Engineer: An arginine sits on a target strand, beside a phenylalanine, where the binder lays a strand of its own. The target is a YopX protein domain-containing protein from Treponema: MKVHIAYTHKDNGSGVWVDTNGKELTSDYCKGNEVFVTDKDGNEVQTKARFLHYTGKVFRDKDGQLLDDDIYKGGIILRFRNGRLDGEGEPAVETEDCHIEYWDKGELKEVVSDYMNHKEKWHNNMIQEVIIDKQ

The starting design is a 75-residue minibinder: MRYRLSITYRGQEFEREVELNLPQNVEDSEIVEFPVDVELDGEPDSLLFFVIVEPDGISVEANDEDASGTLERLD

Co-folded model of the target and the binder:
Amino acid sequence: MKVHIAYTHKDNGSGVWVDTNGKELTSDYCKGNEVFVTDKDGNEVQTKARFLHYTGKVFRDKDGQLLDDDIYKGGIILRFRNGRLDGEGEPAVETEDCHIEYWDKGELKEVVSDYMNHKEKWHNNMIQEVIIDKQ
Amino acid sequence: MRYRLSITYRGQEFEREVELNLPQNVEDSEIVEFPVDVELDGEPDSLLFFVIVEPDGISVEANDEDASGTLERLD
């Protein structure tokens, strides 16, 4: 199914990704869906990003401390620093099917998916460039 | 604070007591992550739970689509 998502700001100024009904994304937004966003030029483009619902979110451990750890479960690595998804120059998301996302302080910077055939460059929560390697 | 986590995982039910320090009076959502050990058909397993804390309440998600949970405050 094709779904369109948008980045918007709440009344308190916080940025959030929403669906076409204005509802905040949940963890299943990409499951069984082709996900589309508006790029920097106003064009609709498909994104392969799997963790946009984590954009700007604050994560803590059970003791209430900002999460500063790597989580490894179910064939996925998630890297957190200072409570936000952040790989500190390395991928913040890595999966068994060779899907990679680079995040910096809770903001998506790059997606590498489809075994290197699909690459996205991101800035300020907006796709800047999509590169598709036609094999 | 102490909580009872009620888990449904692949048709089986588990119960755990967990100590969580959930953020209070949040302006936006914050997420508390913690692992929970379970045993499925004699095999040890581990689930990862996320408590989403929002101004109007809390909700619980697991990192596995076959798992769900609810949280009840004990104290």

How do they meet?

Analyst: Binder strand 3 pairs with the target's backbone at V58 and R60, that arginine. Binder I31 and F50 lie against target F59, and polar contacts flank them. All structures and binding effects here are computed, with no experimental measurement behind them.

Engineer: What happens in the first round, with L20K/I31V?

Analyst: Predicted affinity falls sharply. On strand 2, L20 rests against target K62, whereas lysine hydrogen-bonds to its backbone. V31 keeps isoleucine's partners, but binder N21 loses its hydrogen bonds to target K62 and D63. This round cannot separate the mutations, and neither is kept.

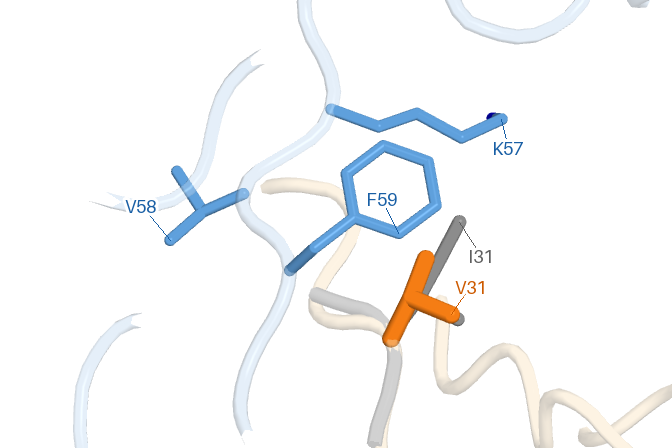
I31V beside target K57, V58 and F59, with the old side chain gray, the new one orange and target residues blue. In every panel, a dashed line is a polar contact in that particular model; the text counts only contacts that most of the models share.

Engineer: And E27T/N63Q?

Analyst: This is expected to be a stronger binder and becomes the best design so far. Loop position 27 gives up a backbone hydrogen bond to target N12. In another loop, N63 only grazes target K73, while the longer glutamine lies against it and hydrogen-bonds to its backbone. An unfavorable approach between binder E54 and target E24 also disappears. Either mutation could be responsible.

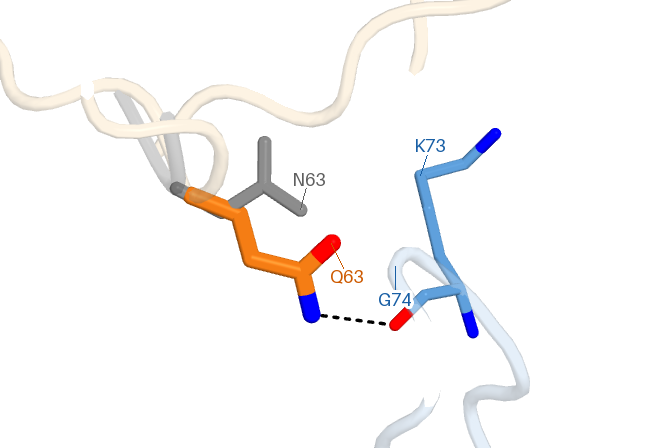
N63Q with target K73 and G74.

Engineer: What about I31V alone?

Analyst: Predicted affinity drops steeply, so isoleucine stays. Valine still touches target K57 and F59 and pairs with V58 and R60, but binder E30 slips off target V58, and binder N21 off target G64. Isoleucine's extra carbon probably fills space that seats the strand. This mutation could explain much of the first round's loss.

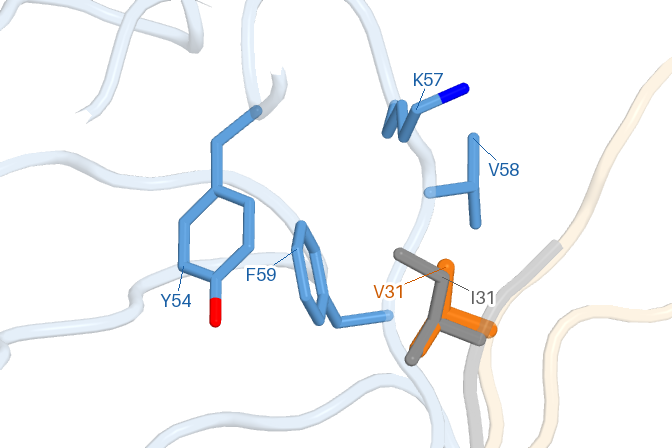
I31V among target Y54, K57, V58 and F59.

Engineer: How does N21Q/V32E fare?

Analyst: It is expected to be a far weaker binder and is discarded. Loop residue N21 normally hydrogen-bonds to the backbone of target K62 and D63, while V32 on strand 3 brushes target R60, D61 and K62. The variant cannot be placed reliably, so its contacts are unknown.

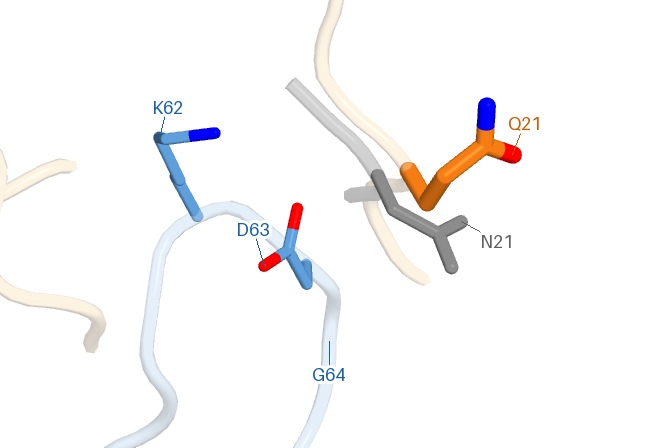
N21Q laid onto the earlier design's pose, near target K62, D63 and G64.

Engineer: Next is E30I/I31V.

Analyst: A large fall in predicted affinity rules it out, and its binding position is uncertain. E30, on strand 3, lies against target V58 and forms a salt bridge with R60, which isoleucine cannot make. Since I31V is damaging alone, the cost of E30I remains unknown.

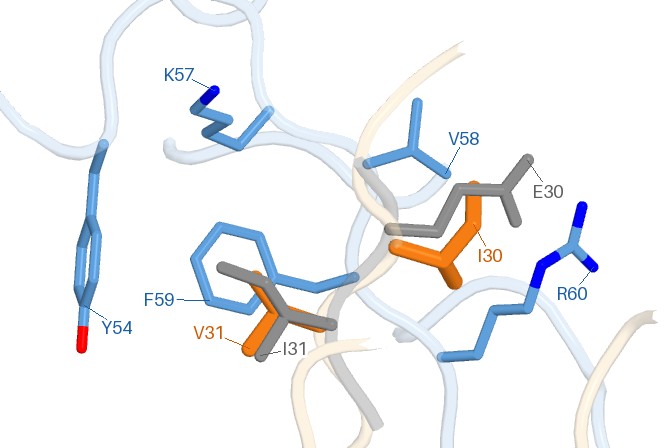
E30I/I31V laid onto the earlier design's pose, with target Y54, K57, V58, F59 and R60.

Engineer: What does P35V/D64E do?

Analyst: Predicted affinity rises, making this the best design so far. Position 35 on strand 3 has no consistent target contact with either side chain, and loop position 64 goes from none to skimming target K73 and G74. Binder I31 now also reaches target Y54. Valine suits strands better than proline and may improve the strand's shape, though neither mutation is isolated.

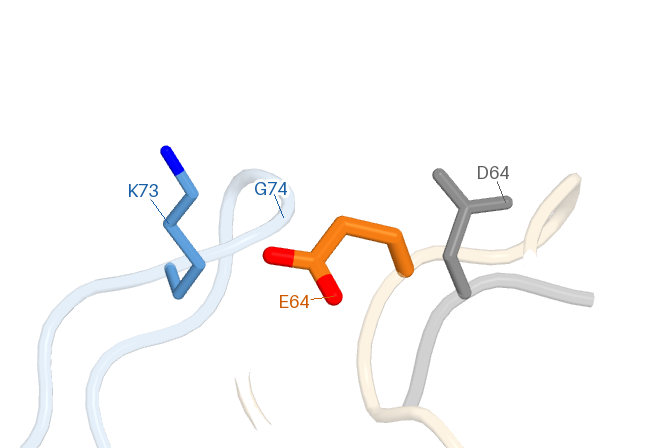
D64E near target K73 and G74.

Engineer: And L47R?

Analyst: That gives a much weaker binder, by prediction, so leucine stays. Neither side chain at this strand 4 position holds a target contact, and the interface doesn't explain the loss. Perhaps leucine supports the binder's own fold.

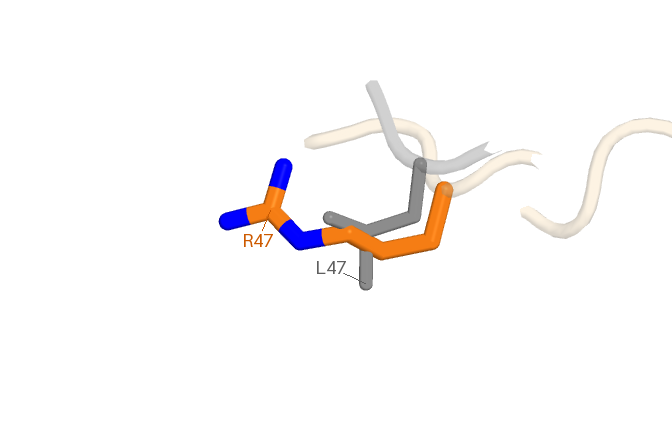
L47R, with no target residue close enough to be drawn.

Engineer: How about V32L/L48F?

Analyst: Predicted affinity falls a long way, and both are dropped. V32 only borders the target, while L48 on strand 4 sits against target I71 and K73. Larger side chains might crowd the interface or the fold, but the variant has no dependable pose to show this.

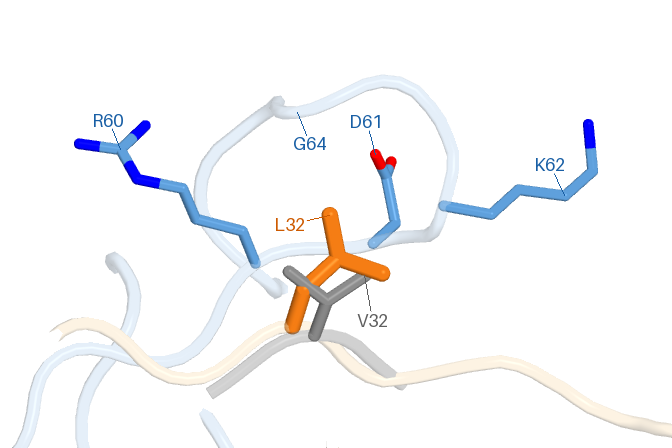
V32L with target R60, D61, K62 and G64.

Engineer: What comes of N21D/S29D?

Analyst: Predicted affinity is about level, and neither is adopted. D21 keeps the backbone pairing with target K62 but loses the hydrogen bond to target D63. Loop position 29 exchanges serine's hydrogen bond to target K57 for salt bridges with K10 and K57, while approaching the negative target E24. Gains and losses may cancel.

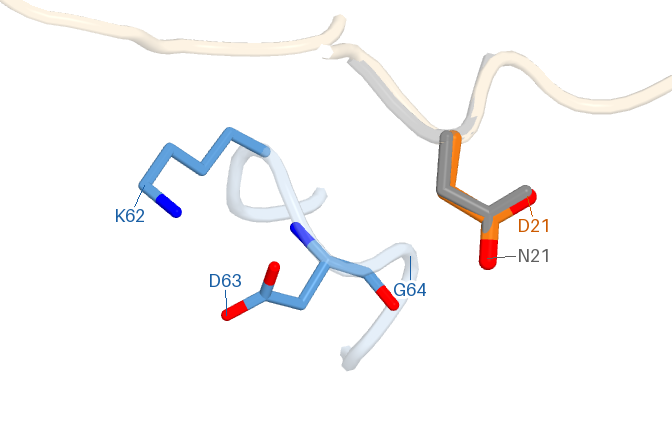
N21D beside target K62, D63 and G64.

Engineer: And D45N?

Analyst: Expected binding strength hardly moves, so aspartate remains. In the starting design, this strand 4 residue forms a salt bridge with target K73. In the best design so far it has no lasting contact, nor does asparagine, which may be why the charge is dispensable.

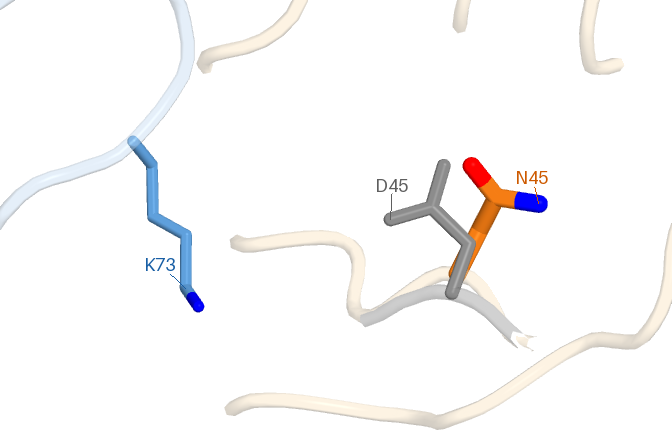
D45N with target K73.

Engineer: What about E64S?

Analyst: Predicted affinity is essentially unchanged, and glutamate is retained. Serine loses the faint touch on target K73 and G74, so that contact seems to contribute little.

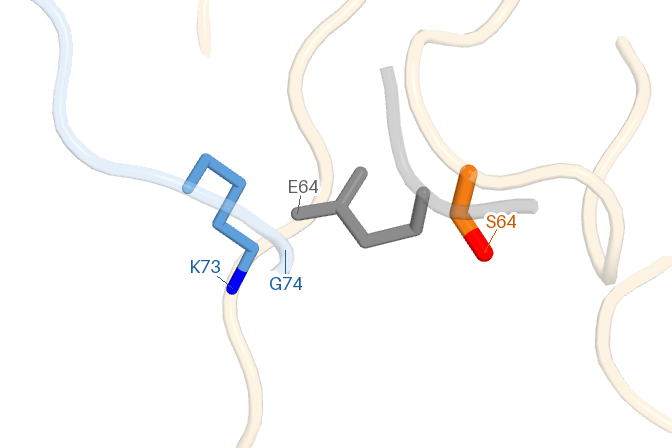
E64S near target K73 and G74.

Engineer: How does E19Y/F34Y do?

Analyst: The pair is expected to make a far weaker binder and is set aside. E19 on strand 2 and F34 on strand 3 each just brush target K62, and the variant's placement is unreliable. Such marginal contacts don't explain the loss.

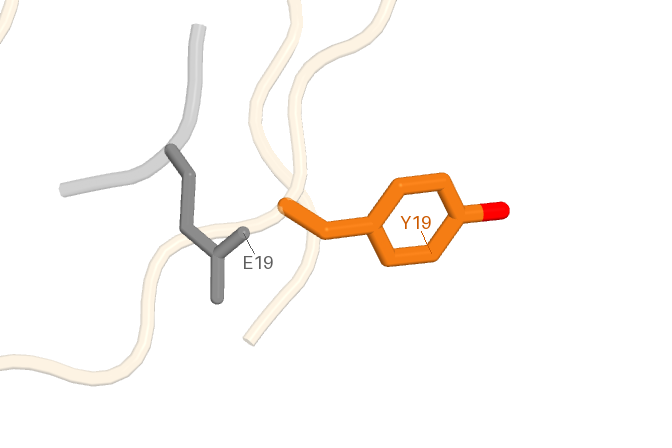
E19Y laid onto the earlier design's pose, with no target residue close enough to be drawn.

Engineer: And D28E/E61A?

Analyst: Predicted affinity falls, so neither is kept. At loop position 28, the longer glutamate preserves the hydrogen bond to target S14 but loses aspartate's salt bridge with K10. On strand 5, alanine cannot make binder E61's hydrogen bond to target S27. Either loss could matter.

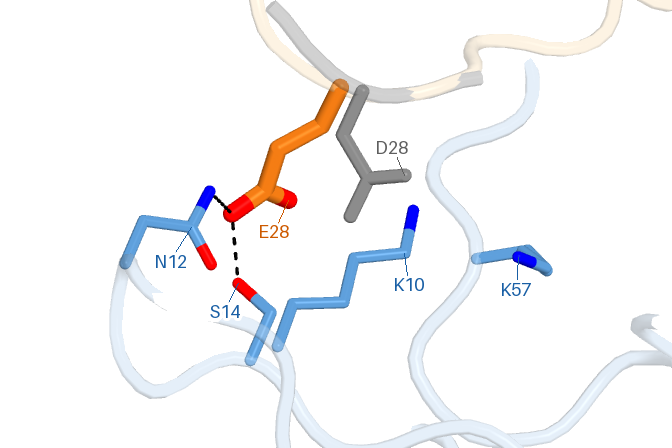
D28E among target K10, N12, S14 and K57.

Engineer: What happens with V32F/E33R?

Analyst: Predicted affinity drops heavily, and the pair is rejected. F32 presses against target R60 and G64, where valine makes only light contact. R33 keeps the backbone pairing and the contact with target I71, and adds L67. However, binder E30, I31 and Q63 lose contact with target V58, Y54 and K73, respectively. Added bulk may shift the strand, or arginine may sit poorly near the target's positive charges.

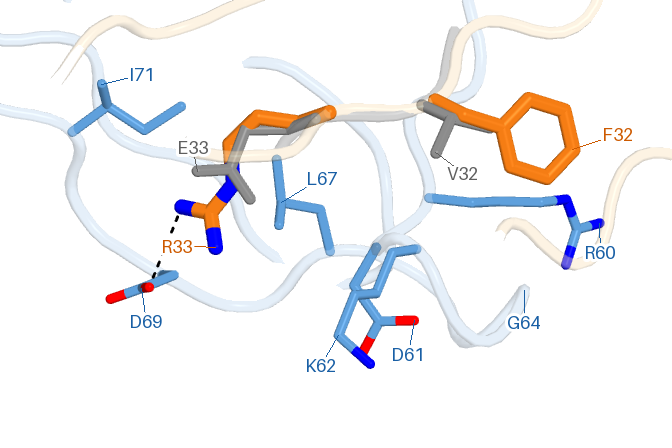
V32F/E33R with target R60, D61, K62, G64, L67, D69 and I71.

Engineer: And P23Q/E30T?

Analyst: A much weaker binder is expected, with no trustworthy pose, so both are dropped. Threonine cannot reproduce E30's salt bridge with target R60. P23 makes no regular target contact but may stiffen its loop, so the cause stays open.

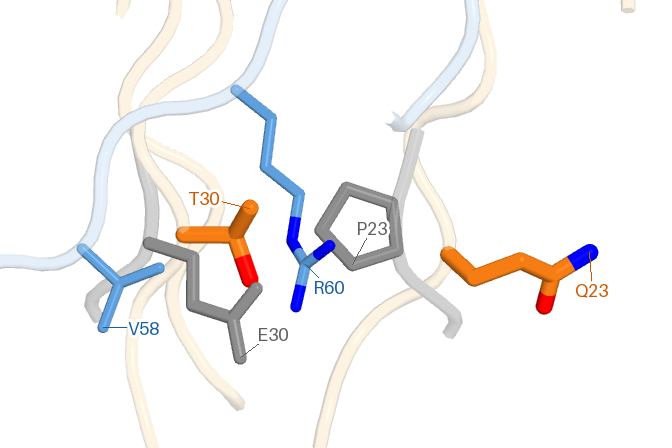
P23Q/E30T laid onto the earlier design's pose, with target V58 and R60.

Engineer: What does E33F do?

Analyst: Predicted affinity rises, and the mutation is kept. Glutamate at this strand 3 position touches target I71, while phenylalanine covers both I71 and L67. The backbone pairing with target R60 persists, though that with K62 goes. Binder Q63 moves from target K73 to I76, and binder S46 settles against K73. An uncharged ring probably suits this greasy patch better than glutamate. Arginine also reaches L67, but it brings a charge and appears only alongside V32F.

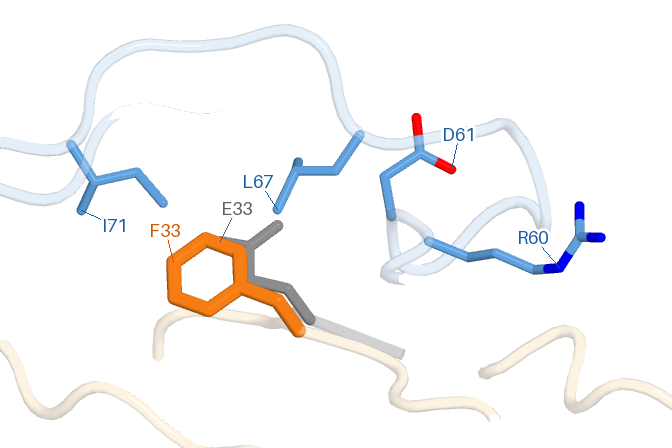
E33F with target R60, D61, L67 and I71.

Engineer: Which design is best overall?

Analyst: The one carrying E27T/F33 aside from its other changes, in full E27T/E33F/P35V/N63Q/D64E. It has a confidently modelled interface and is expected to be a far stronger binder than the start: MRYRLSITYRGQEFEREVELNLPQNVTDSEIVFFVVDVELDGEPDSLLFFVIVEPDGISVEAQEEDASGTLERLD

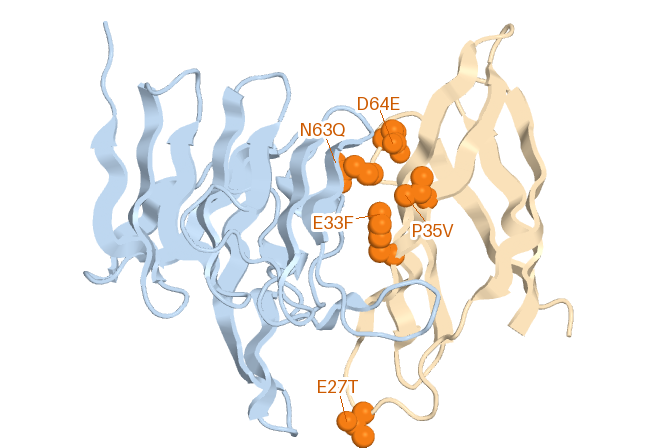
The final complex, with the target pale blue, the binder pale orange and side chains that differ from the start as orange spheres.

Engineer: So what does this target want from a binder?

Analyst: The predictions favor a strand paired with target V58 and R60, carrying isoleucine at binder position 31 against target Y54, K57 and F59, and phenylalanine at 33 over target L67 and I71. Binder F50 adds hydrophobic contact with target F59, while binder V35 and L48 lie against target K73.

Around that core, they favor keeping binder E30 opposite target R60, the short acid D28 at target K10, N21 against the target's K62 loop, and E61 at target S27, although none of these is tested alone. Binder positions 45 and 64 tolerate the neutral polar replacements tried.

The clearest things to avoid are valine at binder position 31 and arginine at 47. Replacing binder V32 or E30 also accompanies large predicted losses every time, though always with a second mutation.